User: The target is a DUF2958 domain-containing protein from Frankiaceae, possibly just one domain of it, and the binder is a nanobody, numbered sequentially along its chain.

Target: MAKIPDAARVALEHRLHTRHTARWPGLRTLTVRYRGDFAYLDATFTDEDDDAEPYPLCRLRYTGRSDLWGFAIYLDSNATYEDSFLPTGQPAGTPEQALDCACGLYLADPTAWIQ

Starting nanobody: QVQLVESGGGLVQAGGSLRLSCAASGNISGWNLVGWYRQTPGSQRELVATIFKNPETDAGNTNYVDSVKGRFTISGDNAKNTVYLQMSSLKPEDTAVYYCNLFLRRRGPRERDRYWGQGTQVTVSS

Folding the sequences together gives this model.
């Protein structure tokens, strides 16, 4: 079982926090948890209480590249992650594309689907 | 509880047209993203087109993959809880099972669900 390399983790977190600051002011916190070849993005939002528990936003699968990650969205109805397509029509993309898709769905922001 | 039913598939000659329907039963009030996907045997399901709607209008933001742009049109009818895929200039490579998918955000940020239909076969003869 391959683990995500430290360099890929650093690159992912840098790109995600840069995108968070630039595009998603409604996102209060964004944290990344790693297990196997997966990175799990958890978030809190500015329209929630400061003590709200982090929400499981999406899961990324390492593909062997730091710029291309498989995408799964979190589903509340069955508390699972489901592999999904990005607005590009592809099942994998950049950290920014994944964050935009997940935040767009969570915040009901249709402009995340036009980019 | 939401259920999606696709219809309108069938056999058509190349260059022909079909209109697919995706009818939803149940409560779909809220922001929703409806997508059409297609799949051939032995391949992964692929996105075809999406429409992202807010609950106050029939209008929505549409998106298409490059292979269907200019030939396919996605549209909605909120009064009928139905989304359509108008397919024109059909090619043999459009042959697939077509599925609709609904991503629904109800009242709050932590009330999101996704539903799939059972699919409808489209066969485009050469």
């Amino acid at each position: 079982m391959a683990k995500i390399p430290d360099a890929a983790r650093v690159a992912l977190e840098h790109r995600l926090h840069t995108r968070h600051t630039a595009r998603w002011p409604g996102l209060r916190t964004l944290t990344v948890r790693y297990r196997g070849d997966f990175a799990y993005l958890d978030a809190t939002f500015t329209d929630e209480d400061d003590d709200a528990e982090p929400y499981p936003l999406c899961r990324l699968r390492y593909t062997g590249r730091s710029d291309l990650w498989g995408f799964a969205i979190y589903l509340d109805s069955n508390a699972t992650y489901e592999d999904s397509f990005l607005p590009t029509g592809q099942p994998a993309g950049t950290p920014e594309q994944a964050l935009d898709c997940a935040c767009g769905l969570y915040l009901a922001d249709p402009t995340a689907w036009i980019q | 509880q939401v259920q999606l039913v696709e219809s309108g598939g069938g056999l058509v000659q190349a260059g022909g047209s079909l209109r697919l329907s995706c009818a939803a039963s149940g409560n779909i009030s809220g922001w929703n993203l409806v997508g059409w996907y297609r799949q051939t045997p032995g391949s992964q399901r692929e996105l075809v087109a999406t429409i992202f709607k807010n609950p106050e209008t029939d209008a929505g933001n549409t998106n298409y993959v490059d292979s269907v742009k200019g030939r396919f049109t996605i549209s909605g009818d909120n009064a009928k809880n139905t989304v359509y895929l108008q397919m024109s200039s059909l090619k043999p490579e459009d042959t697939a099972v077509y599925y609709c998918n609904l991503f629904l955000r109800r009242r709050g940020p932590r009330e999101r669900d996704r539903y799939w239909g059972q699919g409808t076969q489209v066969t485009v003869s050469s």

What is the site like?

Advisor: It combines a largely hydrophobic, partly helical patch, including target L105, Y106, P110 and W113, with polar strand and loop residues such as E48, D76, S77 and E82. All structures here are computed, and every effect on binding is a model's judgment of the interface, not a measurement.

User: What does the nanobody edit F52V do?

Advisor: F52, in CDR2, rests against target A108, P110 and W113. The variant ranks lower than the start, and the model cannot place it reliably. Valine is probably too short to cover this nonpolar surface.

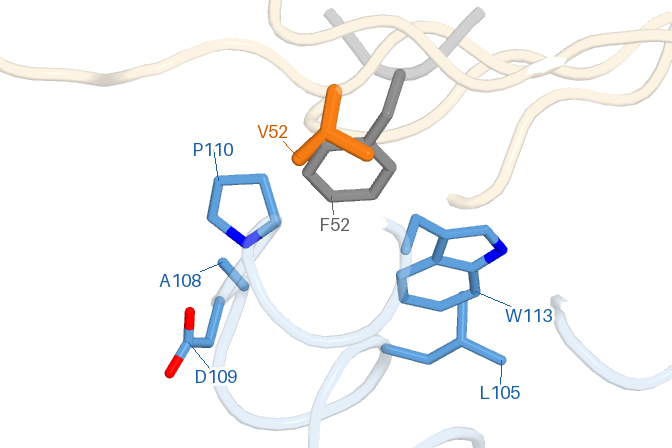
F52V near target A108, P110 and W113, with the old side chain gray, the new one orange and target residues blue. Here and below, any dashes link polar atoms that lie close in one sampled model; a bond that most other predictions lack is treated as absent in the text.

User: And R105I, in CDR3?

Advisor: R105 lies against target Y106 and hydrogen-bonds to its backbone. Predicted binding is stronger with isoleucine, so this becomes the best design so far. I105 meets target L105, and binder F52 and F103 add contacts, although binder R110 loses its hold on target E48 and Y55. A compact hydrophobic side chain seems to suit the neighboring leucine better than a charge does.

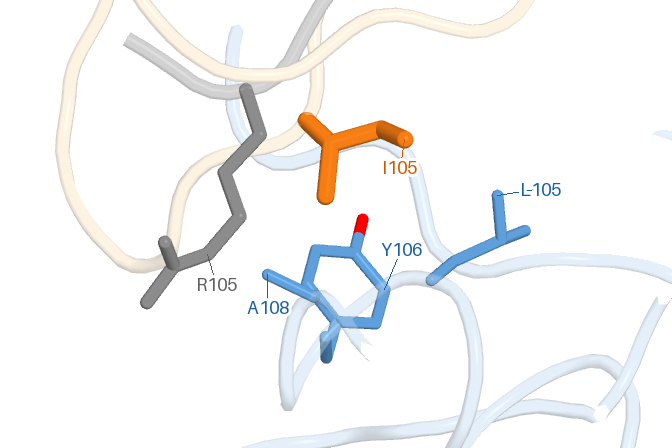
R105I beside target L105, Y106 and A108.

User: With I105 in place, what about R114K?

Advisor: R114, also in CDR3, forms a salt bridge with target E82. The variant comes out behind in the prediction. Lysine keeps that bridge and touches target L75, so the local contacts do not explain the drop. Elsewhere, some contacts are lost and others gained.

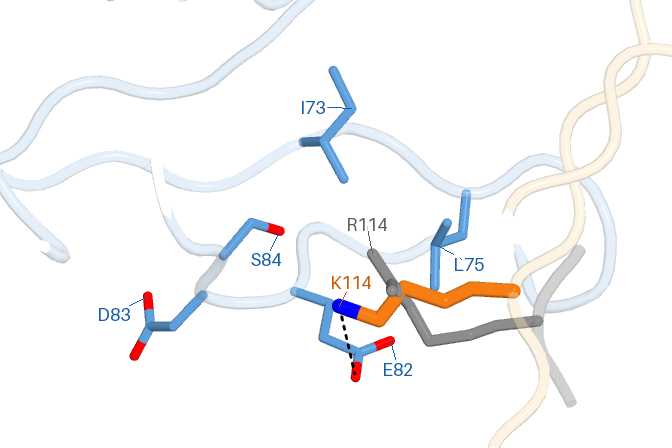
R114K among target L75, E82 and S84.

User: How does the neighboring edit D113S fare?

Advisor: D113 contacts target L75 and hydrogen-bonds to the backbone of target D76 and S77, as well as the S77 side chain. With serine, the design is less likely to bind, by the model. S113 only grazes L75 and S77, suggesting that it lacks the reach and the acceptor atoms that let aspartate grip this loop.

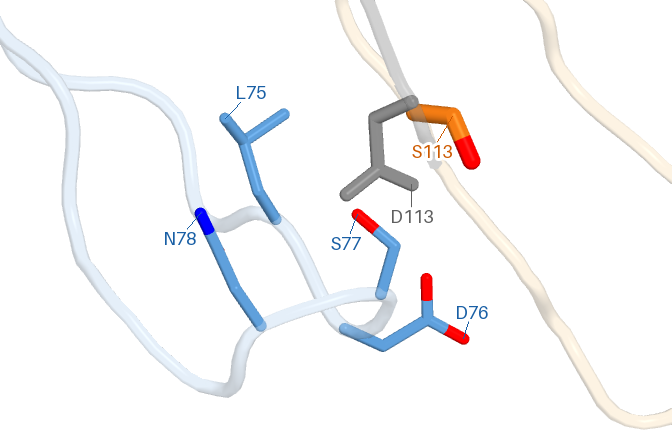
D113S next to target L75, D76 and S77.

User: What happens with R110F?

Advisor: In the best design so far, this CDR3 arginine only brushes target D76 and S77. The variant ranks lower. F110 settles against target Y55, but binder R107 loses its contact with target F45 and its salt bridge to D47. The cost may lie in rearranging the loop, or in removing positive charge near an acidic surface.

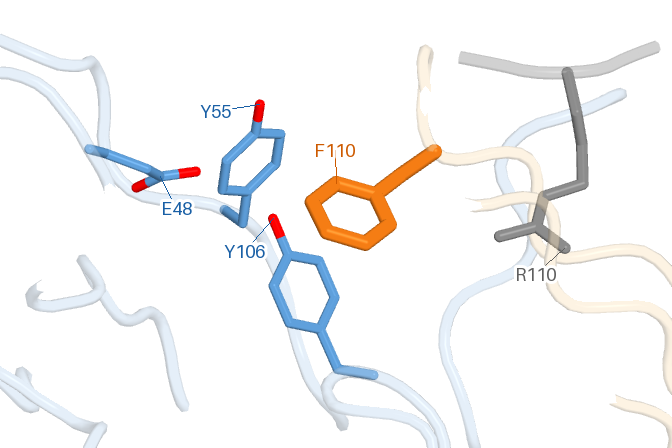
R110F near target E48, Y55 and Y106, with the old binder laid onto the new pose.

User: And R110T at the same position?

Advisor: It replaces the same loosely engaged arginine, and predicted binding is weaker. T110 makes only glancing contact with target D76, while binder R107 lets go of target E48, Y55 and Y106. A residue with little direct contact may still influence how its neighbors sit.

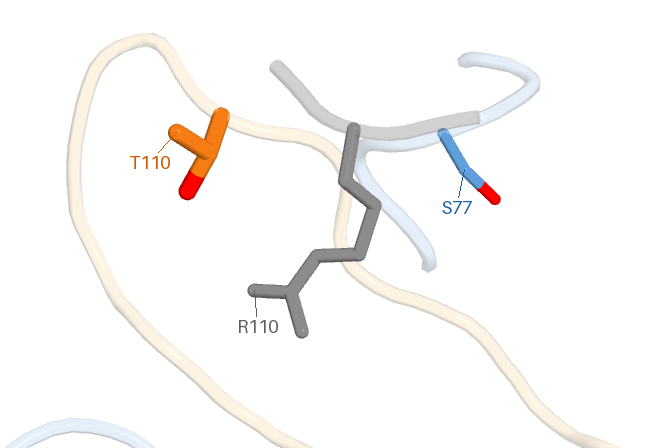
R110T with target S77.

User: What does F52M do in CDR2?

Advisor: F52 now spans target G104, L105, A108, D109, P110 and W113. Methionine comes out behind in the prediction. The pose shifts, and M52 retains only P110 and W113. As with valine, the likely problem is the loss of a broad, rigid ring, which a flexible hydrophobic chain does not replace.

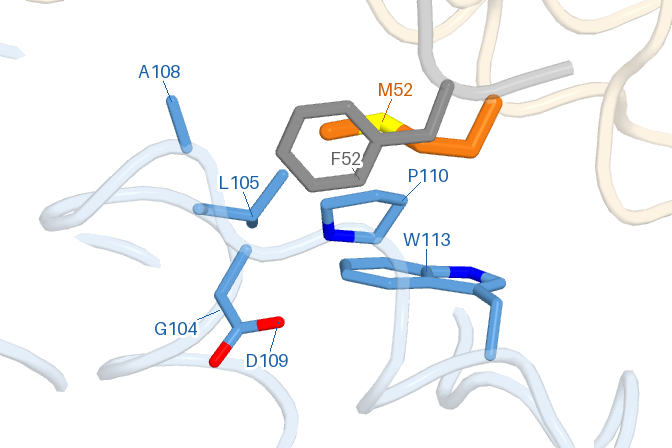
F52M facing target G104, L105, A108, P110 and W113.

User: What about I105F together with R114Y?

Advisor: Binder I105 touches target L105, and R114 pairs with target E82. This variant ranks far lower, with no dependable placement on the target. Phenylalanine may crowd the hydrophobic patch, and tyrosine cannot form the salt bridge, but their effects cannot be separated.

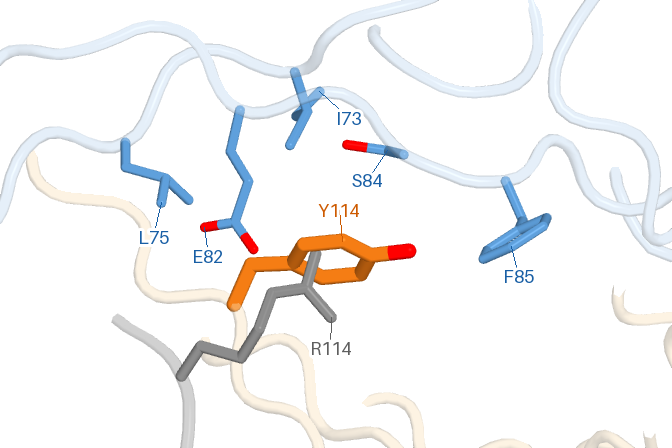
R114Y near target L75, E82, S84 and F85.

User: How about L33E, in CDR1?

Advisor: L33 sits against target L105 and W113. The variant is far less likely to bind, by the model, which finds no convincing pose. Burying a carboxylate against leucine and tryptophan would strip away its water without offering a countercharge, a plausible reason for the drop.

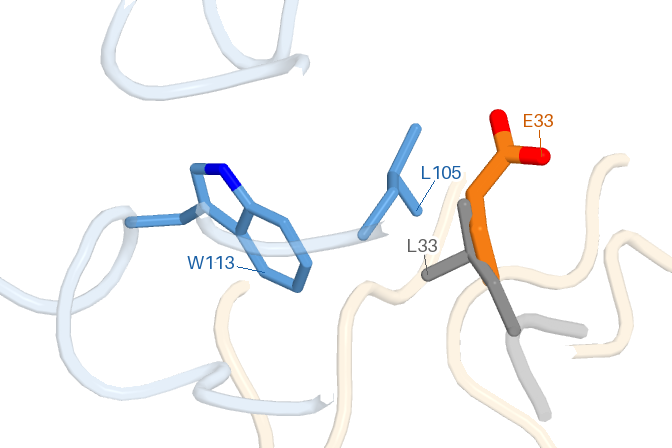
L33E beside target L105 and W113.

User: And L33F combined with G108D?

Advisor: L33 has those same hydrophobic partners, while G108 in CDR3 lightly touches target Y55 and D76. Predicted binding is much weaker. In a shifted pose, F33 just skims target S84 and L105, D108 has no lasting contact, and binder F52 loses part of its patch. The ring may be too bulky, or aspartate may restrict the loop and repel nearby acids; neither edit is tested alone.

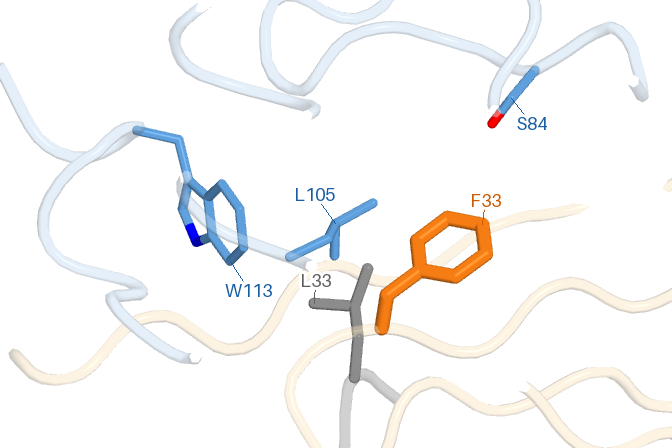
L33F near target S84, L105 and W113.

User: What does R112V do?

Advisor: In the best design so far, R112 in CDR3 makes only marginal contact with target S77. The variant comes out far ahead in the prediction and is carried forward. V112 nestles against target L105 and Y106, and its backbone hydrogen-bonds with target D76. Binder R110 also gains contact with target F45 and salt bridges to D47 and E48. Small, branched valine probably fits the hydrophobic spot and favors an extended backbone, helping to seat the loop.

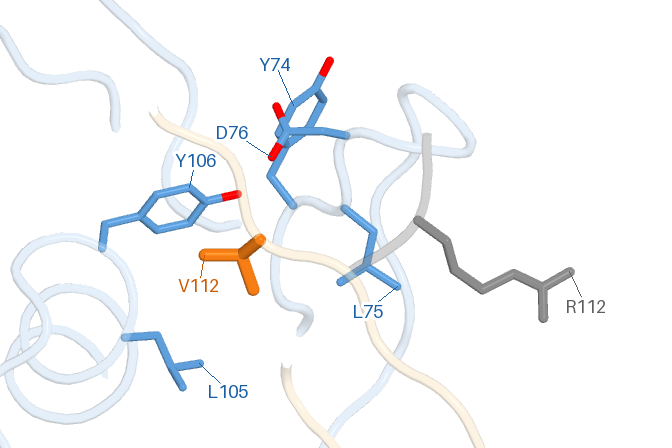
R112V among target L75, D76, L105 and Y106, with the old binder laid onto the new pose.

User: On that background, what about R110N?

Advisor: Besides those salt bridges, R110 now lies against target F45 and Y106, with hydrogen bonds to Y55 and the Y106 backbone. The variant ranks lower. N110 keeps F45 and the bond to Y55 but loses D47, E48 and Y106. A short, neutral side chain apparently cannot stand in for arginine beside these acids.

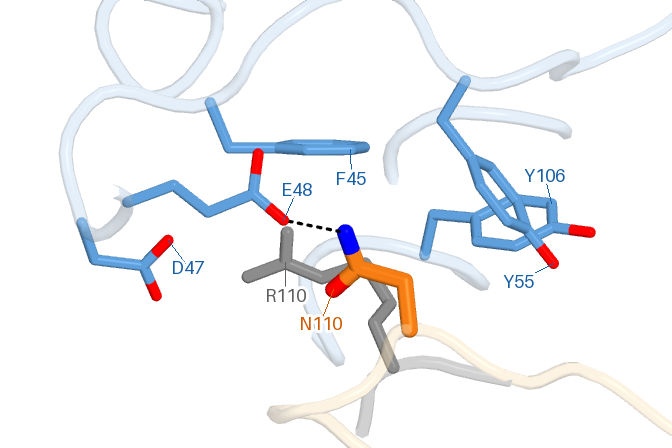
R110N near target F45, D47, E48, Y55 and Y106.

User: And E111Q, next along the loop?

Advisor: E111 touches target D76. Predicted binding is essentially unchanged, and the best design so far keeps glutamate. Q111 makes the same contact, so the charge here seems to matter little.

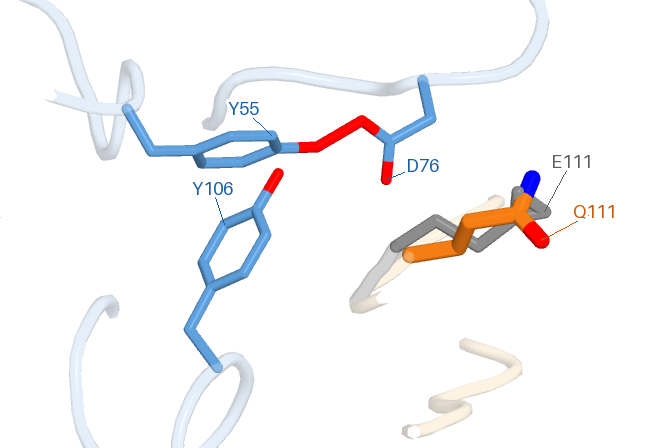
E111Q beside target Y55, D76 and Y106.

User: How does W31Y with K53M fare?

Advisor: W31 in CDR1 contacts target A108 and P110, while K53 in CDR2 has no consistent partner on the target. The pair ranks higher, and both edits join the best design so far. Y31 keeps only A108, and M53 stays out of steady contact. Binder W116 gains target F85, while binder L33 loses target L105. These changes do not clearly explain the gain, and neither edit can take the credit alone.

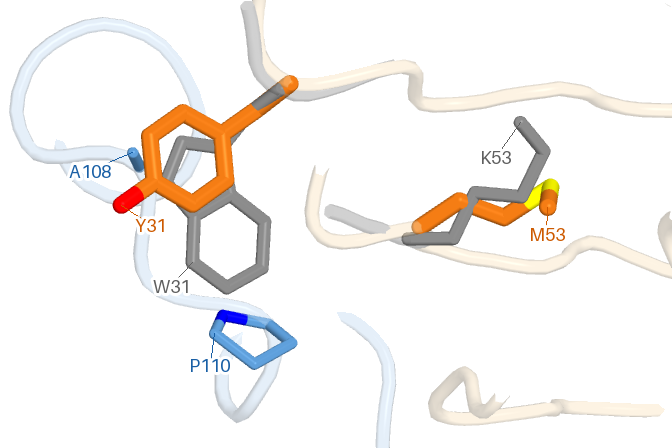
W31Y and K53M, with target A108 and P110.

User: What about Y31E plus V112I?

Advisor: Y31 rests on target A108, and V112 touches target L105 and Y106 while bonding to D76 through its backbone. The variant is less likely to bind, by the model. Both new residues keep those contacts, leaving the cause unclear. Glutamate may be unwelcome near the nonpolar patch, or isoleucine may fit less well.

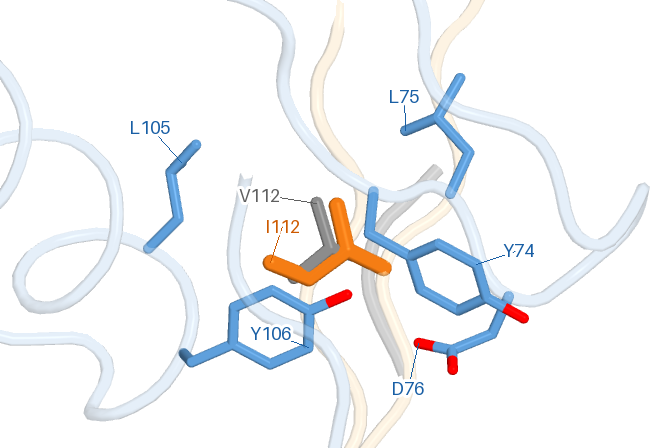
V112I near target L75, D76, L105 and Y106.

User: And F52L with V112F?

Advisor: F52 covers target A108, D109, P110 and W113, and V112 sits as just described. This variant falls far behind in the prediction. The pose moves, and L52 holds only P110. F112 touches target I73, L75, L105 and Y106 but loses the backbone bonds to D76. Its bulk may push the loop away, and the lost ring at binder position 52 probably hurts too, though their shares are unknown.

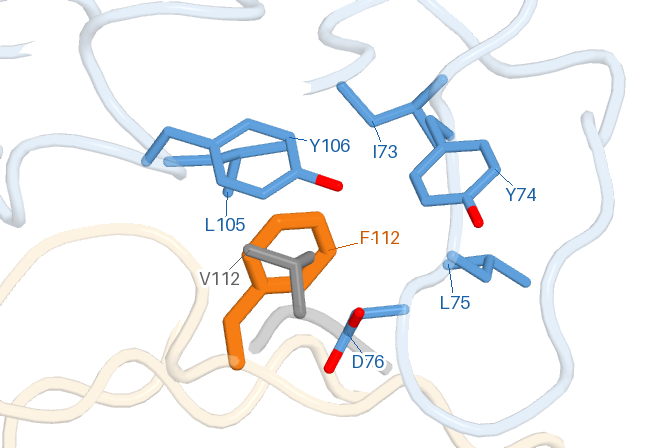
V112F among target I73, L75, D76, L105 and Y106.

User: Which design is best overall?

Advisor: The one carrying W31Y, K53M, R105I and R112V. It ranks far higher than the start, and its predicted interface is confident.

Final nanobody: QVQLVESGGGLVQAGGSLRLSCAASGNISGYNLVGWYRQTPGSQRELVATIFMNPETDAGNTNYVDSVKGRFTISGDNAKNTVYLQMSSLKPEDTAVYYCNLFLIRRGPREVDRYWGQGTQVTVSS

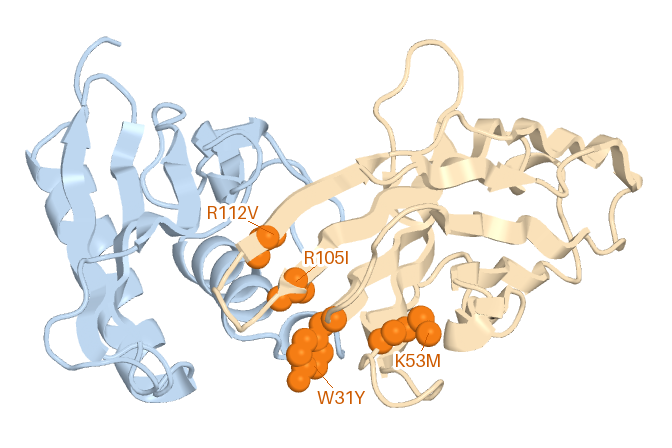
The final complex, with the target pale blue, the binder pale orange and side chains that differ from the start as orange spheres.

User: So what does this target want from a binder?

Advisor: The predictions favor well-fitted hydrophobic side chains over the patch around target L105, Y106, P110 and W113. On the binder, that means phenylalanine at 52, leucine at 33, isoleucine at 105 and valine at 112, whose backbone also pairs with target D76.

Around that core, they favor specific polar partners: binder R110 for target D47 and E48, D113 for the S77 loop, and R114 for E82. Binder Y31 and M53 are supported only as a pair, and position 111 accepts glutamate or glutamine.

They argue against a negative charge at binder position 33, losing the ring at 52, and replacing R110, D113 or R114, even with lysine in the last case. Larger side chains at 33, 105 and 112 also look risky, although each appears only alongside another edit.